Student: What is the target?

Tutor: A tetratricopeptide repeat protein from a Bryobacterales bacterium, possibly just one domain of it. The site is a mostly helical surface mixing greasy and charged side chains.

Student: Our binder is a nanobody, numbered sequentially along its chain.

Target: MAPLNETPRSAVQWHSAAMEELESGHIEDALRSLRRAVEIDPRAWRAWNDLGVVLEALGNRRDAVHCYGRALRAAPDAEEPRRNLMLLALGLSLERSLEMAPPRGNRALLATAR

Starting binder: QVQLVESGGGLVQAGGSLRLSCAASGIIFNIYIMAWYRQDPGKQRALVARITRQGITTYDDSVKGRFTISRDNAKNTVHLQMNSLKPEDTAVYYCNAQLSDYSPGYWGQGTQVTVSS

Tutor: All structures here are computed, and each binding outcome reflects a model's assessment of the interface, not a measurement.

Student: The first step changes the binder's CDR2: R to K at position 50 and R to N at position 53.

Tutor: The pair is predicted to destabilize the complex greatly. In the parent, R50 lies near the target's like-charged R83, while R53 touches target V53, salt-bridges E56 and hydrogen-bonds Y68. Asparagine lacks that reach and charge, but no reliable pose emerges to separate the two effects.

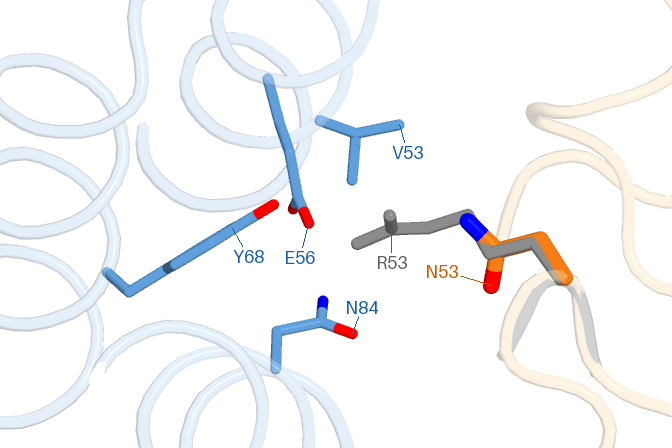
R to N at position 53, overlaid on the parent's pose by target E56 and Y68, with the old side chain gray, the new orange and the target blue. Here and below, any dashes link polar atoms that lie close in one sampled model; a bond that most other predictions lack is treated as absent in the text.

Student: Y to W at position 106, in CDR3?

Tutor: That is expected to help, and becomes the parent. Both rings lie against target E23 and hydrogen-bond to it, while binder I31 loses target V53. The broader indole may cover the glutamate better, though the contacts don't show why it wins.

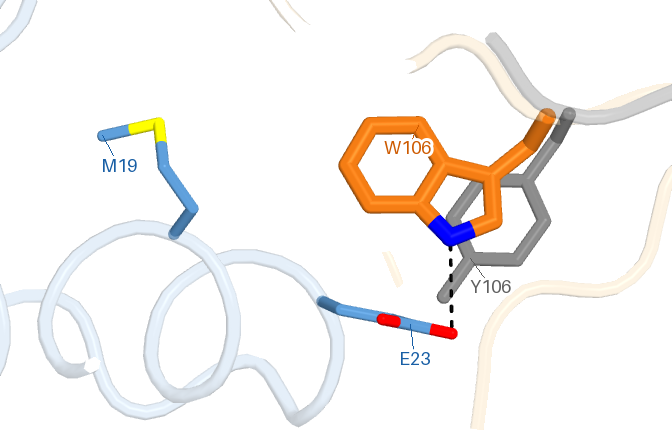
Y to W at position 106, beside target M19 and E23.

Student: R to K at position 53, alone?

Tutor: The calculation disfavors it. Lysine keeps a hydrogen bond to target N84 but loses V53, E56 and Y68. Charge alone seems insufficient; arginine's flat, branched tip can engage several partners together.

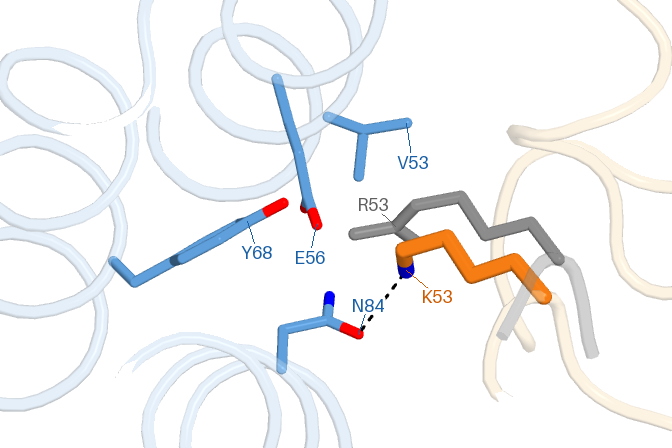
K replacing R at position 53, near target E56, Y68 and N84.

Student: S to T at position 100, in CDR3?

Tutor: It is predicted to be very damaging. Serine only grazes target N49, D50 and E80, and threonine gives no trustworthy pose. The extra methyl might crowd the loop, but such faint contacts explain little.

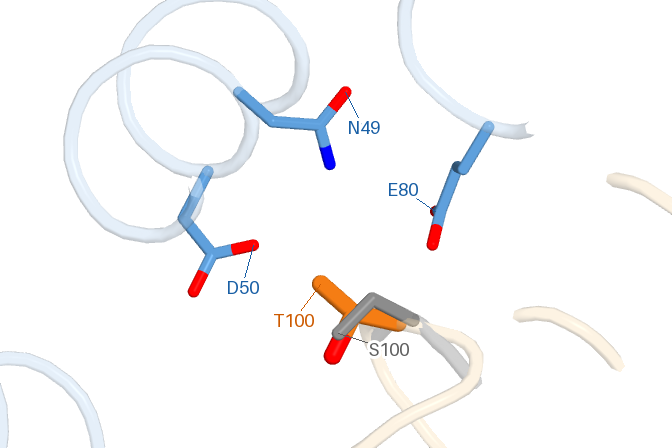
S to T at position 100, by target N49, D50 and E80.

Student: Further along, Y to V at position 102 with S to Q at position 103?

Tutor: Together they are computed to be highly unfavorable. Y102 rests against target W45, R46 and D50, hydrogen-bonding to N49, D50 and the R46 backbone; S103 merely brushes M19 and D50. The variant has no dependable pose, plausibly because valine replaces neither ring nor hydroxyl.

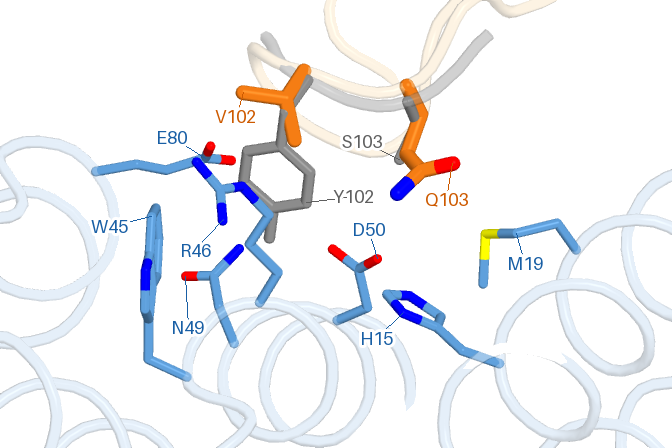
Y to V at position 102 and S to Q at position 103, near target W45, R46 and D50.

Student: In CDR1, G to A at position 26 and Y to N at position 32?

Tutor: These are expected to hurt. Both original residues skim target L22 and E23, neither replacement makes steady contact, and binder I28 leaves target I27. Perhaps the loop's shape suffers.

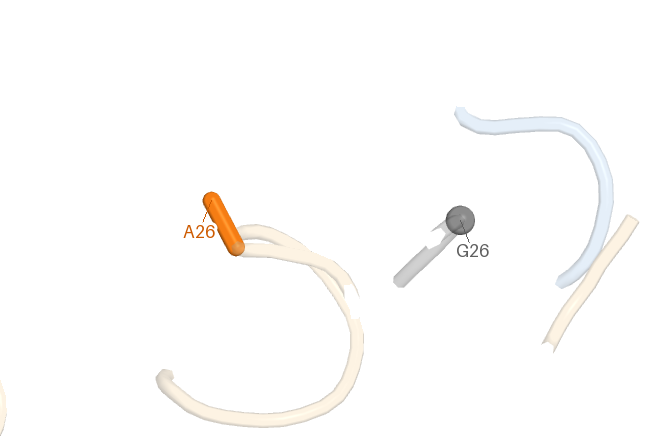
G to A at position 26, with the old binder overlaid on the new pose and no target residue close enough to draw.

Student: Y to S at position 102 with S to F at position 103?

Tutor: The calculation disfavors this pair. Serine hardly reaches target R46 and D50, while phenylalanine settles against M19 and E23. The pose shifts, and binder Q54 loses its bond to target N84. A ring next door apparently cannot substitute.

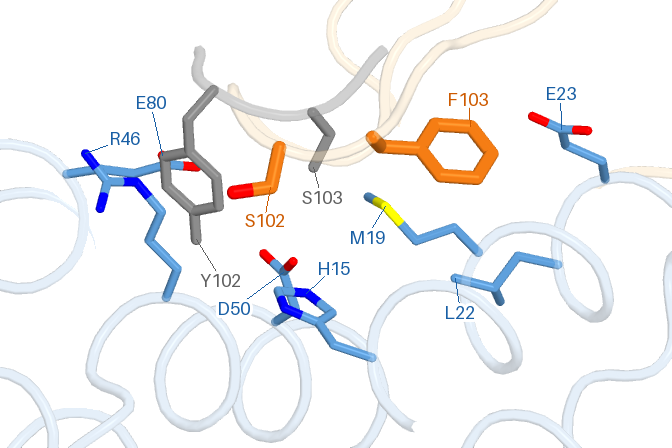
Y to S at position 102 and S to F at position 103, with target M19, E23, R46 and D50.

Student: I to Y at position 28, in CDR1, and Y to G at position 102?

Tutor: A large destabilization is predicted, with no credible pose. I28 normally meets target I27, and glycine removes the whole side chain facing W45, R46 and D50. Either change could contribute.

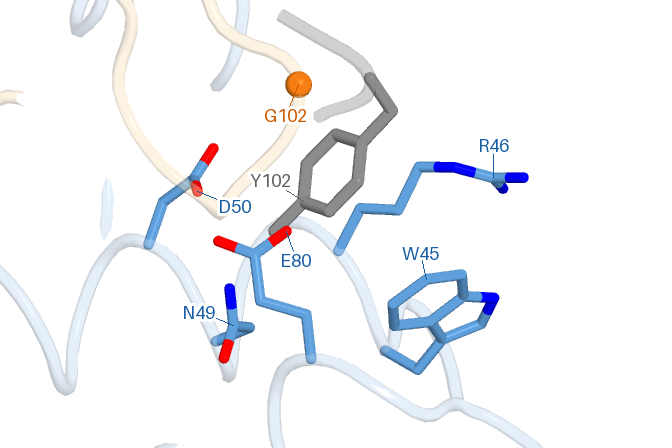
Y to G at position 102, overlaid on the parent's pose by target W45, R46 and D50.

Student: I to V at position 31, in CDR1, and L to Y at position 99, in CDR3?

Tutor: That is computed to be unfavorable. The shorter valine loosens the contact with target A57. Leucine sits among target M19, L22 and D50, whereas tyrosine keeps only M19, suggesting a poor fit. CDR2 also loses bonds to target Y68 and N84.

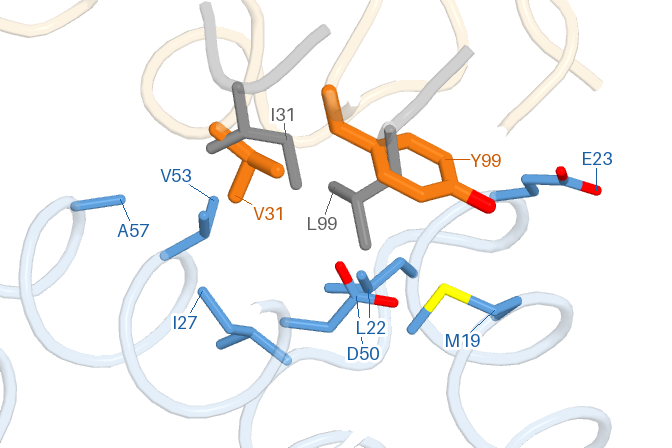
I to V at position 31 and L to Y at position 99, near target M19, L22 and A57.

Student: I to L at position 28 and Y to W at position 102?

Tutor: This is predicted to stabilize the complex, so both changes carry forward. Leucine retains target I27. Tryptophan spreads across W45, R46, N49, D50 and E80, keeping only the hydrogen bond to D50, which binder S100 now also bonds. Wider coverage may explain the gain, although neither change is isolated.

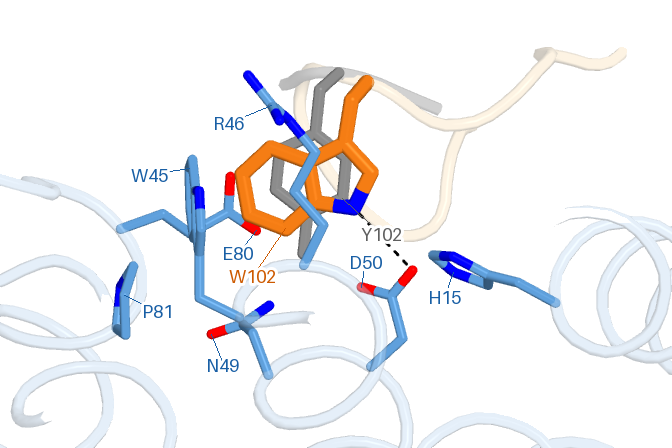
Y to W at position 102, among target W45, R46, N49, D50 and E80.

Student: L back to I at position 28, with W to S at position 102?

Tutor: It is strongly disfavored by the calculation. Isoleucine still touches target I27 and adds A57, but serine offers just a hydrogen bond to R46. Binder D101 gains a salt bridge to target R83 without rescuing it. Since earlier parents carry I28, the missing ring is the likely cause.

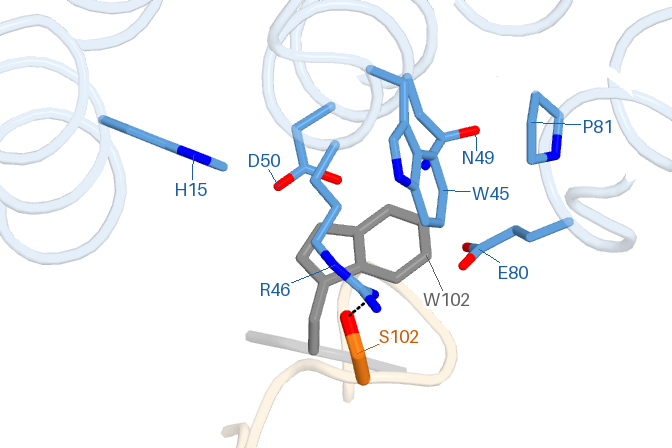
W to S at position 102, facing target W45, R46 and D50.

Student: I to V at position 31 again, with L to R at position 99?

Tutor: Expect this to hurt badly. Valine now touches target L22, V53 and V54 as well as A57. Arginine salt-bridges D50 but gives up L22 and V53, and binder S100 loses its D50 bond. An ion pair seems poor compensation for greasy contact here.

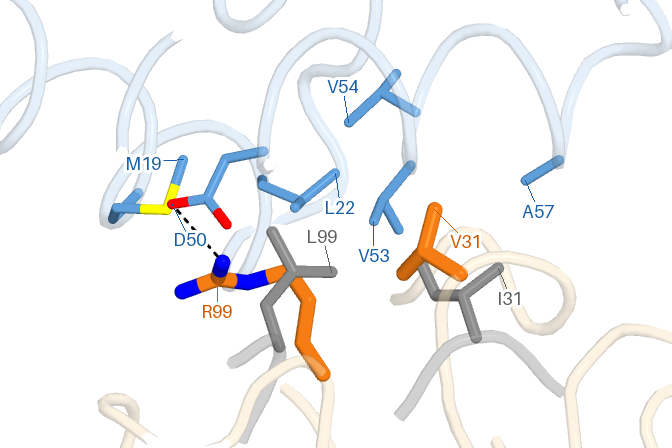
I to V at position 31 and L to R at position 99, around target L22, D50 and V53.

Student: L to K at position 99 and W to L at position 102?

Tutor: Severe damage is predicted. Lysine keeps target M19 and pairs with E23, abandoning L22, D50 and V53. Leucine scarcely reaches R46, so greasiness alone probably cannot replace the ring.

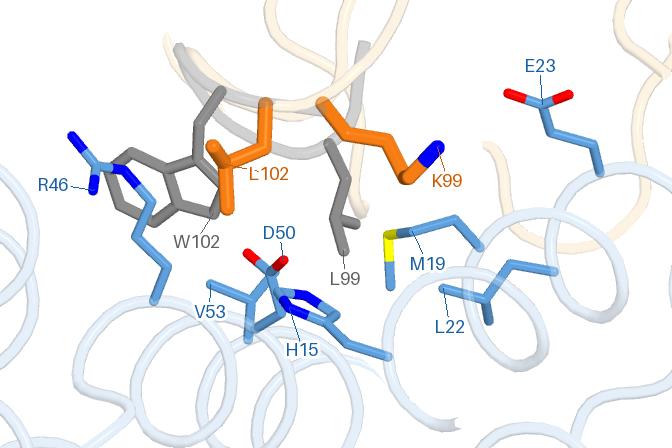
L to K at position 99 and W to L at position 102, near target M19, E23 and R46.

Student: R to L at position 53 and W to N at position 106?

Tutor: They are computed to be very unfavorable, leaving no convincing pose. Leucine cannot form arginine's polar links to target E56, Y68 and N84, and asparagine has little surface to lay against E23. Both losses may matter.

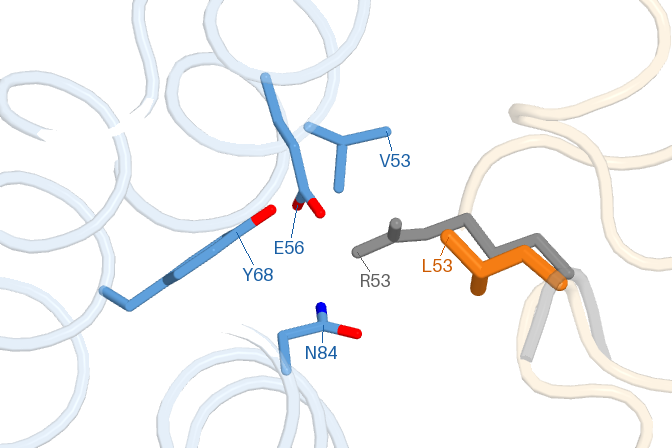
R to L at position 53, overlaid on the parent's pose by target E56, Y68 and N84.

Student: I to W at position 31, and Q to W at position 54 in CDR2?

Tutor: The pair is predicted to destabilize the complex. W31 adds target V53 and E56 to A57. W54 keeps L87 and meets R83 but forfeits glutamine's hydrogen bond to N84. Binder L99 also loses target L22, so the bulk may disturb the seating.

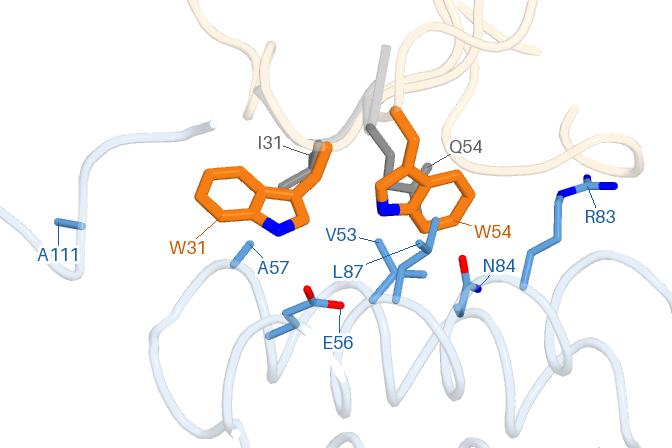
I to W at position 31 and Q to W at position 54, by target A57, N84 and L87.

Student: L to H at position 28 and S to N at position 100?

Tutor: That is expected to hurt. Histidine keeps target I27 and adds G25, asparagine preserves the D50 bond, and binder I56 slips off target R83. These modest differences offer no clear explanation.

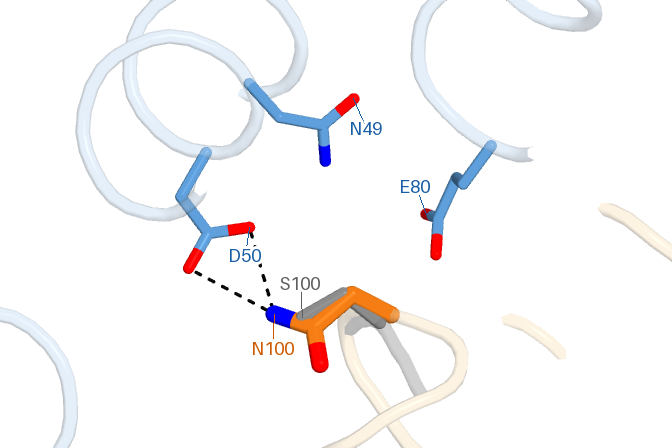
S to N at position 100, with target N49, D50 and E80.

Student: T to L at position 52, in CDR2, and L to I at position 99?

Tutor: The calculation favors this, and both are kept. Threonine only skirts target R83, whereas leucine leans against it as binder I56 withdraws. Isoleucine holds target M19, D50 and V53 but releases L22. Binder I31 picks up target L22 and V53, and L28 reaches L58. Better nonpolar packing is plausible, with neither change creditable alone.

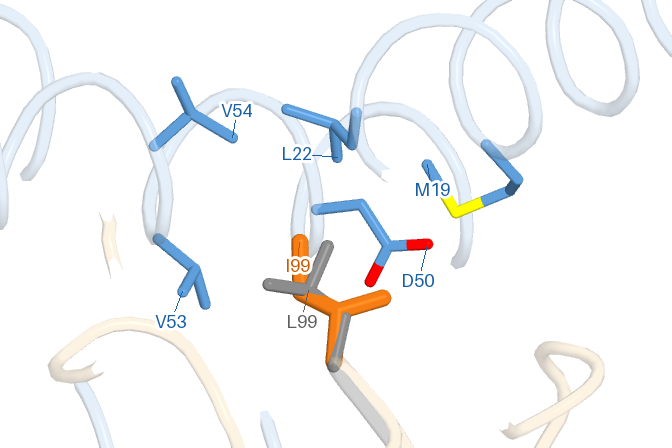
L to I at position 99, among target M19, L22, D50 and V53.

Student: Which design is best overall?

Tutor: This last one, carrying L28, L52, I99, W102 and W106. It is predicted to be far more favorable than the start, with a moderately confident interface.

Final binder: QVQLVESGGGLVQAGGSLRLSCAASGILFNIYIMAWYRQDPGKQRALVARILRQGITTYDDSVKGRFTISRDNAKNTVHLQMNSLKPEDTAVYYCNAQISDWSPGWWGQGTQVTVSS

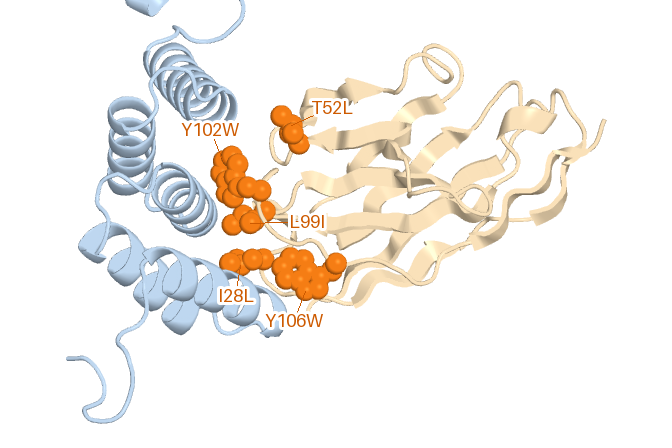
The final complex, target pale blue and binder pale orange, with changed side chains as orange spheres.

Student: What does this target want from a binder?

Tutor: The predictions favor a large aromatic at binder position 102, covering target W45, R46 and D50, and tryptophan at 106 against E23. They favor arginine at 53 for target E56 and Y68, and serine at 100 beside D50. With less certainty, since those changes come in pairs, they favor glutamine at 54 for target N84 and branched aliphatic residues at 28, 31, 52 and 99. They argue against losing the ring at 102, replacing arginine 53, enlarging serine 100, or putting charge or a ring at 99.